A phenylalanine on an exposed strand lies at the centre of this site on a bacterial PEP-CTERM sorting domain-containing protein, flanked by a proline-bearing loop and several aspartates. A 70-residue minibinder meets it with two strands and a helix. All structures and effects described here are computed, and none has been measured experimentally.

Target sequence: MATYTIEVLNNSGFPKSYVIFSALPEVTKSGEGFDVFTNAWVTFNSIGNNGFDMVTYDDSIDAYWGTIPEELEPGVIVGSGGFMPVDTTIEDGVSFKGSTPAGFNSLTPRVATSGSFQIKAESDFDASNRYVFGMAKPTNSPIPSPVATFTAEPSEIFEVIPVVKFFVSNGSFTQGEIIDVKSFATNPAKIDFTGKAQTKAIVIQDSKGLFTVKYV

Starting binder: SVKLVVARPNARLEARLRFRGGGFRLDVKISHNGEEATANLNVEPSPDAADIFRREMARLAKRVAKVLAQ

Predicted structure:
Amino acid sequence: MATYTIEVLNNSGFPKSYVIFSALPEVTKSGEGFDVFTNAWVTFNSIGNNGFDMVTYDDSIDAYWGTIPEELEPGVIVGSGGFMPVDTTIEDGVSFKGSTPAGFNSLTPRVATSGSFQIKAESDFDASNRYVFGMAKPTNSPIPSPVATFTAEPSEIFEVIPVVKFFVSNGSFTQGEIIDVKSFATNPAKIDFTGKAQTKAIVIQDSKGLFTVKYV
Amino acid sequence: SVKLVVARPNARLEARLRFRGGGFRLDVKISHNGEEATANLNVEPSPDAADIFRREMARLAKRVAKVLAQ
Repeated sequence: MATYTIEVLNNSGFPKSYVIFSALPEVTKSGEGFDVFTNAWVTFNSIGNNGFDMVTYDDSIDAYWGTIPEELEPGVIVGSGGFMPVDTTIEDGVSFKGSTPAGFNSLTPRVATSGSFQIKAESDFDASNRYVFGMAKPTNSPIPSPVATFTAEPSEIFEVIPVVKFFVSNGSFTQGEIIDVKSFATNPAKIDFTGKAQTKAIVIQDSKGLFTVKYV
Repeated sequence: SVKLVVARPNARLEARLRFRGGGFRLDVKISHNGEEATANLNVEPSPDAADIFRREMARLAKRVAKVLAQ
């Protein structure tokens, strides 16, 4: 299993904050498209000029659940509840129970559609629980961080097709915060290791504020 | 049942494994810098249970390594 590193180097001449976020996975609810929100997956806040920070991760993917204080929208911070490692090559599905204690319960291979993992919500919660589901990926922390979240609905089946493309932009965010990617779509650094032998990306912000990506 | 506790000043992992015939139950709780999350798993008896068990033990080992690195 390959290990990847994203390093962000601030050569801008100013202190900067960075956020790493993912392209949205495809999520279907009972076979139909469904609204998915982008999370601040990793944050590197207040990096001094000529400073850097980095995150290391691998190909593993976790089904994710958490809670929110209000409806999903930019600025809402998702509170982590739990996760379950899933393997889309085996088409893993997990069930979620909302009763005490809430969490993922059963893992069953070969129930998701090709290239996806499945979350099957049980019937023991409602909108007042403020649950969200999503996909998380490993970080430097032993607790994986969400890359994408959506509203959990009881008695529903969600299929999630992962995407393995990351972006780096400026912004001071809290990890897990829902972000509006359109507000900084202009000139984000794009990181895509697909088809590359290299497993490290160095993202450099230069003195003109422009990003370049170097694979090593 | 089998229990595992791994701790560092800012991170802790507790795991409990119970076998149930040809299946198993794994309960994992992780805390890091005041954040807490669970990874609980129930696997029914099936021809796949042994392969799932091996995979989940390897994933647990990776989480333990991350706690030890804190």

Each mutant is made from the incumbent, the best binder so far, and compared with it.

E36M replaces a glutamate on binder strand 4 that only grazes target Ser80, Gly81 and Ile143. The model says the replacement leaves the interface intact, and the starting design remains the incumbent. Methionine grazes the same residues, probably burying too little surface to matter.

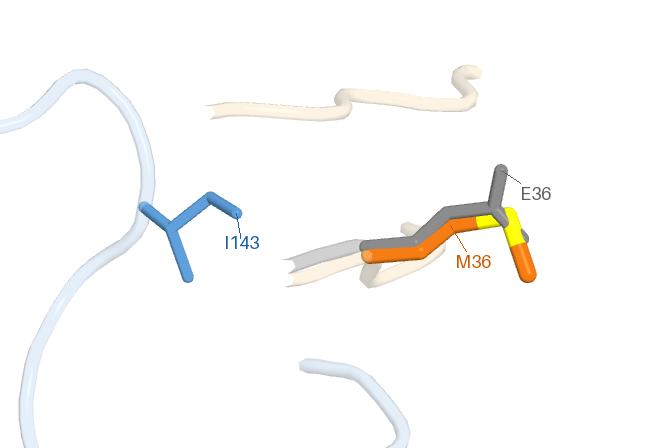
E36M beside target Ile143, with the old side chain gray, the new one orange and the target blue. Each close-up shows one of several predicted models, with close polar atoms joined by dashes; the description keeps to bonds found in a majority of the models.

H32I replaces a strand 3 histidine that hydrogen-bonds to target Ser141 and rests against Ser141 and Pro142. In this mutant the binder's predicted hold is weaker, and histidine stays. Isoleucine contacts target Pro142 and Ile143 but cannot make the hydrogen bond, and binder Gln70 lets go of target Asn140 and Pro142. This loop seems to need a polar partner as well as nonpolar cover.

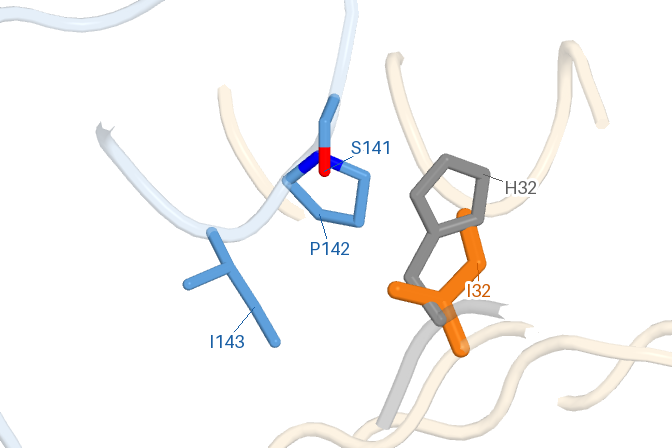
H32I with target Ser141, Pro142 and Ile143.

N42Y/V43Y alters strand 4, where Asn42 pairs its backbone with target Asn105 and Leu107, and Val43 brushes Leu107. Predicted affinity decreases, and the pair is dropped. Tyr43 lies against target Leu107 and Pro109, but Tyr42 keeps only the Asn105 backbone bond, and binder Ile52 loses contact with Pro109. Two bulky rings may disturb the strand pairing, though their effects cannot be separated.

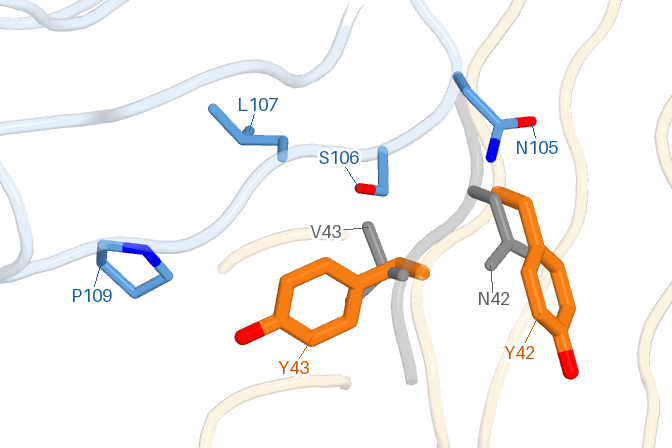
N42Y/V43Y with target Asn105, Ser106, Leu107 and Pro109.

A39L enlarges a strand 4 alanine that touches target Phe83. The model says this strengthens the interface, and the mutant becomes the incumbent. Leucine spans target Phe83, Met84 and Pro85, probably filling nonpolar space that a methyl group leaves open. Binder Arg59 also gains a hydrogen bond to the backbone of target Ile61, while binder Ile52 parts from target Pro109.

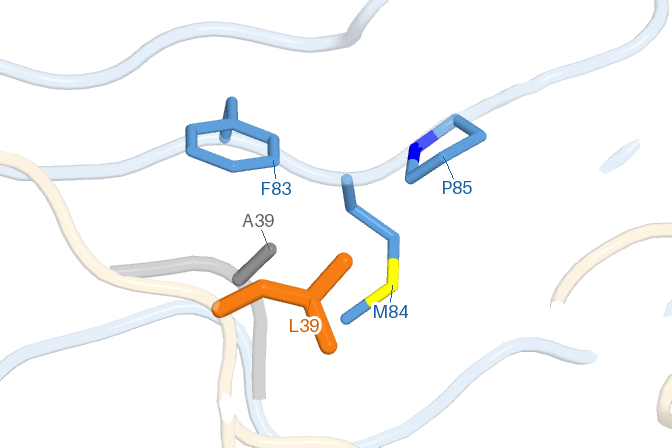
A39L with target Phe83, Met84 and Pro85.

E36K/N42Q changes two strand 4 residues with only glancing contacts in the incumbent, Glu36 with target Ser80, Gly81 and Ile143, and Asn42 with target Asn105 and Ser106. The binder's predicted hold is far weaker, and neither replacement is kept. The mutant cannot be placed reliably on the target, so no contacts explain the loss or assign it to either change.

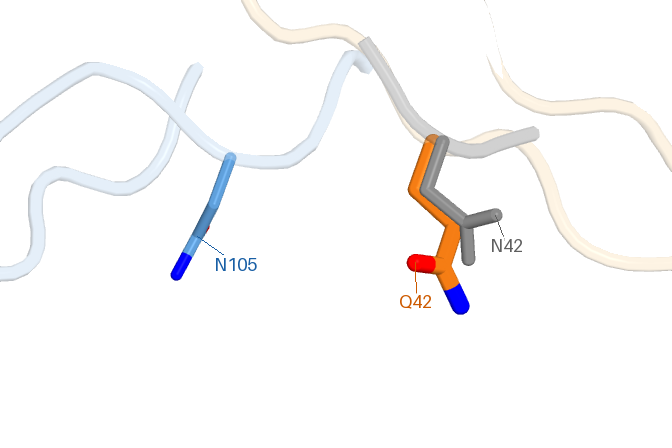
N42Q beside target Asn105, with the mutant laid onto the incumbent's pose.

L39Y puts an aromatic ring in place of the leucine covering target Phe83, Met84 and Pro85. Computed affinity falls sharply, and leucine is retained. Tyrosine reaches Phe83 and Pro85 but not Met84, while binder Glu35 loses target Ser80 and binder Glu56 loses Pro85. Taken with alanine, this suggests a space that suits a medium aliphatic side chain and is crowded by a rigid ring.

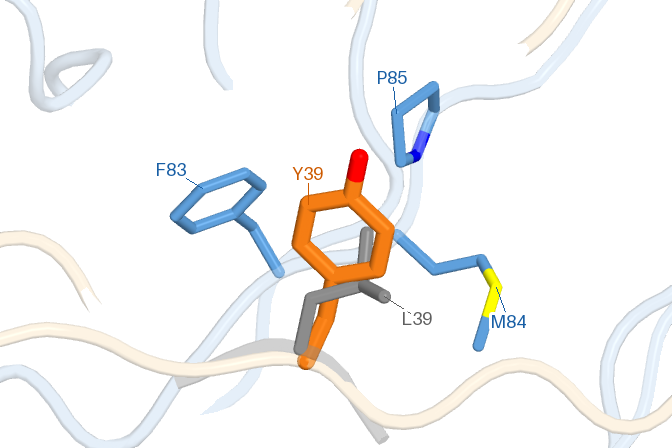
L39Y with target Phe83, Met84 and Pro85.

K66E reverses the charge of a helix lysine that hydrogen-bonds to the backbone of target Thr139 and lies along Ser141 and Pro142. The modelled interface weakens, so the incumbent stands. Glutamate touches target Asn140, Ser141 and Pro142 but lacks the Thr139 bond, and binder Arg59 loses its bond to target Ile61. A negative charge may be unwelcome near the loop's backbone carbonyls.

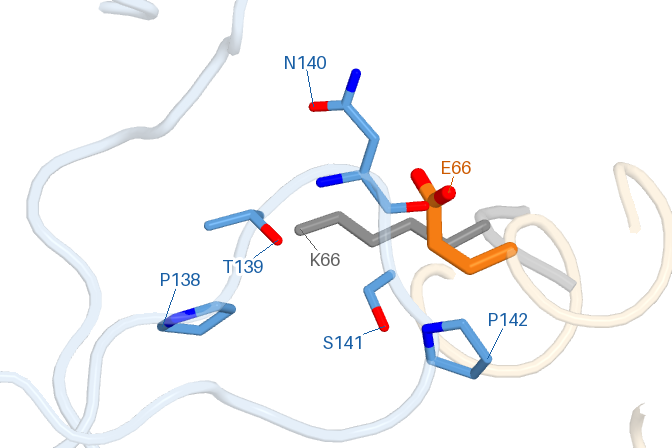
K66E with target Pro138, Thr139, Asn140, Ser141 and Pro142.

R55N shortens a helix arginine that leans on target Ile90 and forms a salt bridge with Asp92. The binder's hold is predicted to be weaker, and arginine stays. Asparagine makes no lasting target contact, and binder Arg59 loses its links to target Ser60, Ile61 and Asp62. Reach and positive charge probably both count at this acidic edge.

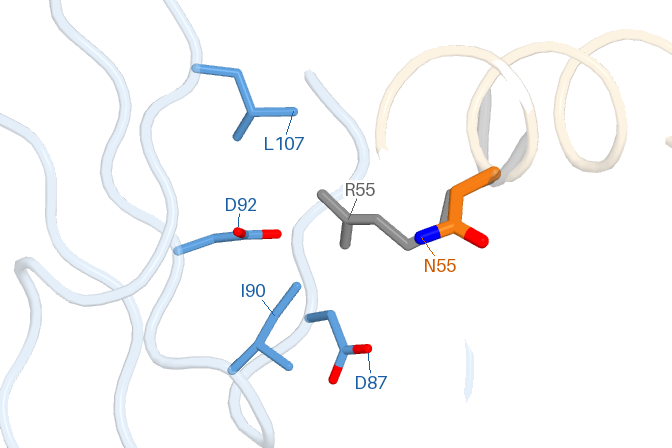
R55N with target Asp87, Ile90, Asp92 and Leu107.

V28E/E56M replaces a strand 3 valine with no persistent target contact and a helix glutamate that touches target Pro85. Predicted affinity increases, and both replacements join A39L in the incumbent. Glu28 also stays clear of the target, Met56 keeps the Pro85 contact, and binder Arg63 loses its salt bridge to target Asp62. Methionine plausibly suits the nonpolar proline ring better than a carboxylate does, but the contacts show no clear gain, and neither change is tested alone.

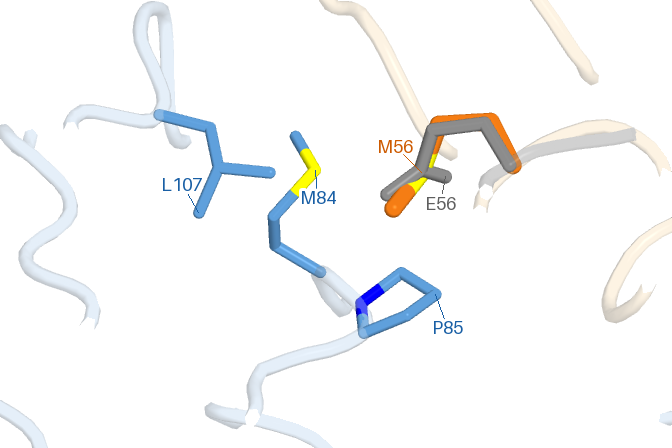
E56M with target Met84, Pro85 and Leu107.

I30V/A37M shifts bulk from strand 3 to strand 4. Both original residues contact target Phe83 and Ile143, and Ile30 also meets Pro142. The model rates the interface about the same, and the pair is not adopted. Val30 loses Phe83, whereas Met37 adds target Tyr64, Gly81, Gly82 and Pro144. The gain and loss may offset each other, or both may matter little.

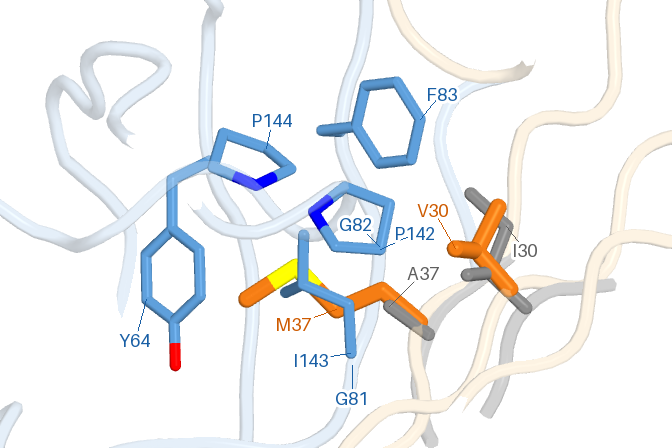
I30V/A37M with target Tyr64, Gly81, Gly82, Phe83, Pro142, Ile143 and Pro144.

E36N removes the charge of the strand 4 glutamate, which now skims target Ser80 and Ile143. The binder's predicted hold is essentially unchanged, and the incumbent stays. Asparagine skims those residues and Gly81, consistent with a peripheral position.

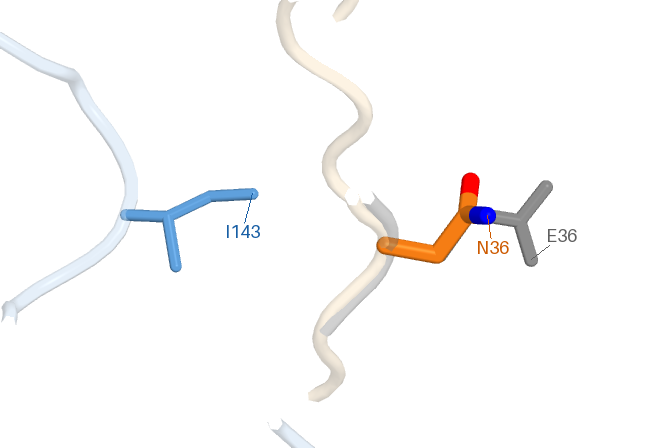
E36N beside target Ile143.

K66R keeps the charge of the helix lysine that engages target Thr139, Ser141 and Pro142. Computed affinity is maintained, and lysine is kept. Arginine preserves these contacts, including the hydrogen bond, and adds target Pro138, apparently to little benefit.

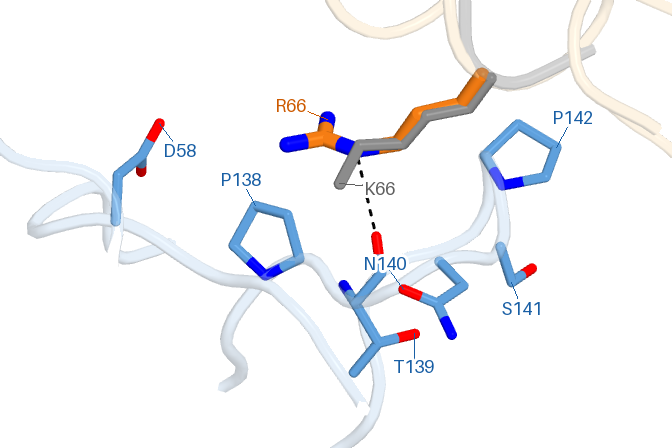
K66R with target Asp58 and the loop from Pro138 to Pro142.

K66A truncates the same lysine, removing the amine that bonds to target Thr139. The model says the interface holds up about equally well, and the incumbent is unchanged. Alanine touches only target Pro142, while binder Lys62 gains a hydrogen bond to target Ser60. The Thr139 bond thus appears dispensable or replaceable, and the glutamate penalty more likely reflects negative charge.

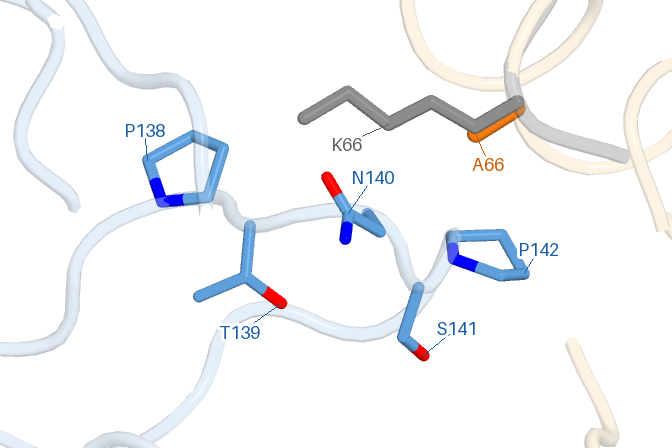
K66A with the target loop from Pro138 to Pro142.

E36R reverses the charge of the glutamate at the fringe of target Ser80 and Ile143. The binder's modelled hold is about the same, and the replacement is not carried forward. Arginine only brushes target Ser80, Gly81 and Ile143. Its tolerance suggests that positive charge here does not by itself explain the E36K/N42Q result.

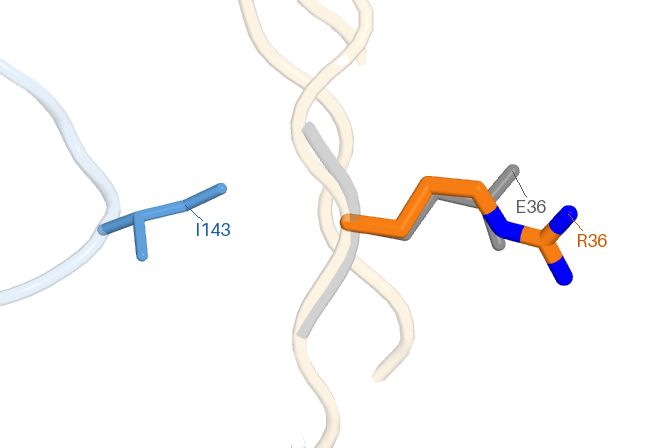
E36R beside target Ile143.

I30L moves the branch point of the strand 3 side chain that sits against target Phe83, Pro142 and Ile143. Predicted affinity is maintained, and isoleucine stays. Leucine meets the same residues, so nonpolar bulk seems to matter more here than exact shape.

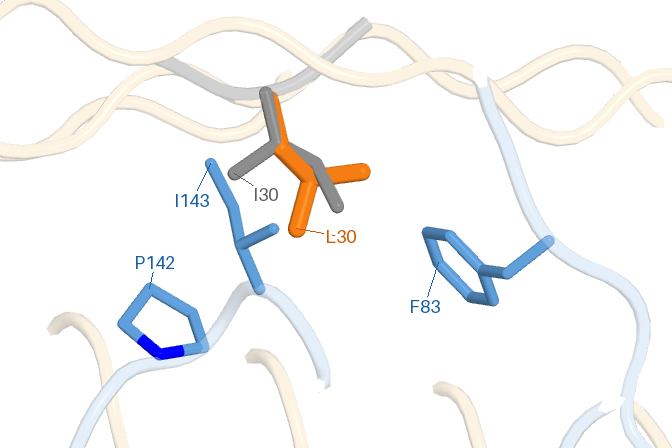
I30L with target Phe83, Pro142 and Ile143.

The best design overall is V28E/A39L/E56M, which has a confidently modelled interface and is predicted to bind far better than the starting binder.

Final sequence: SVKLVVARPNARLEARLRFRGGGFRLDEKISHNGEEATLNLNVEPSPDAADIFRRMMARLAKRVAKVLAQ

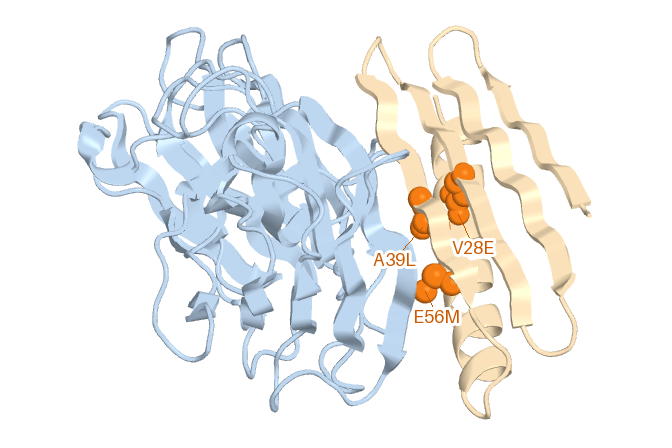
The final complex, with the target pale blue, the binder pale orange and the side chains of V28E/A39L/E56M as orange spheres.

The predictions favor a binder that pairs its backbone, through Thr38, with target Gly81 and Phe83 and covers target Phe83, Met84 and Pro85 with aliphatic side chains. Leucine serves best among the residues tried at binder position 39, and Met56 is favored at least in the company of Glu28. Facing the target loop from Ser141 to Ile143, the binder does well with isoleucine or leucine at 30 and a hydrogen-bonding histidine at 32, while a long, positive Arg55 suits target Asp92. Binder position 36 accepts varied side chains, and 66 accepts lysine, arginine or alanine. The predictions disfavor tyrosine at 39, isoleucine at 32, asparagine at 55, glutamate at 66, and the pairs N42Y/V43Y and E36K/N42Q, both of which replace binder Asn42.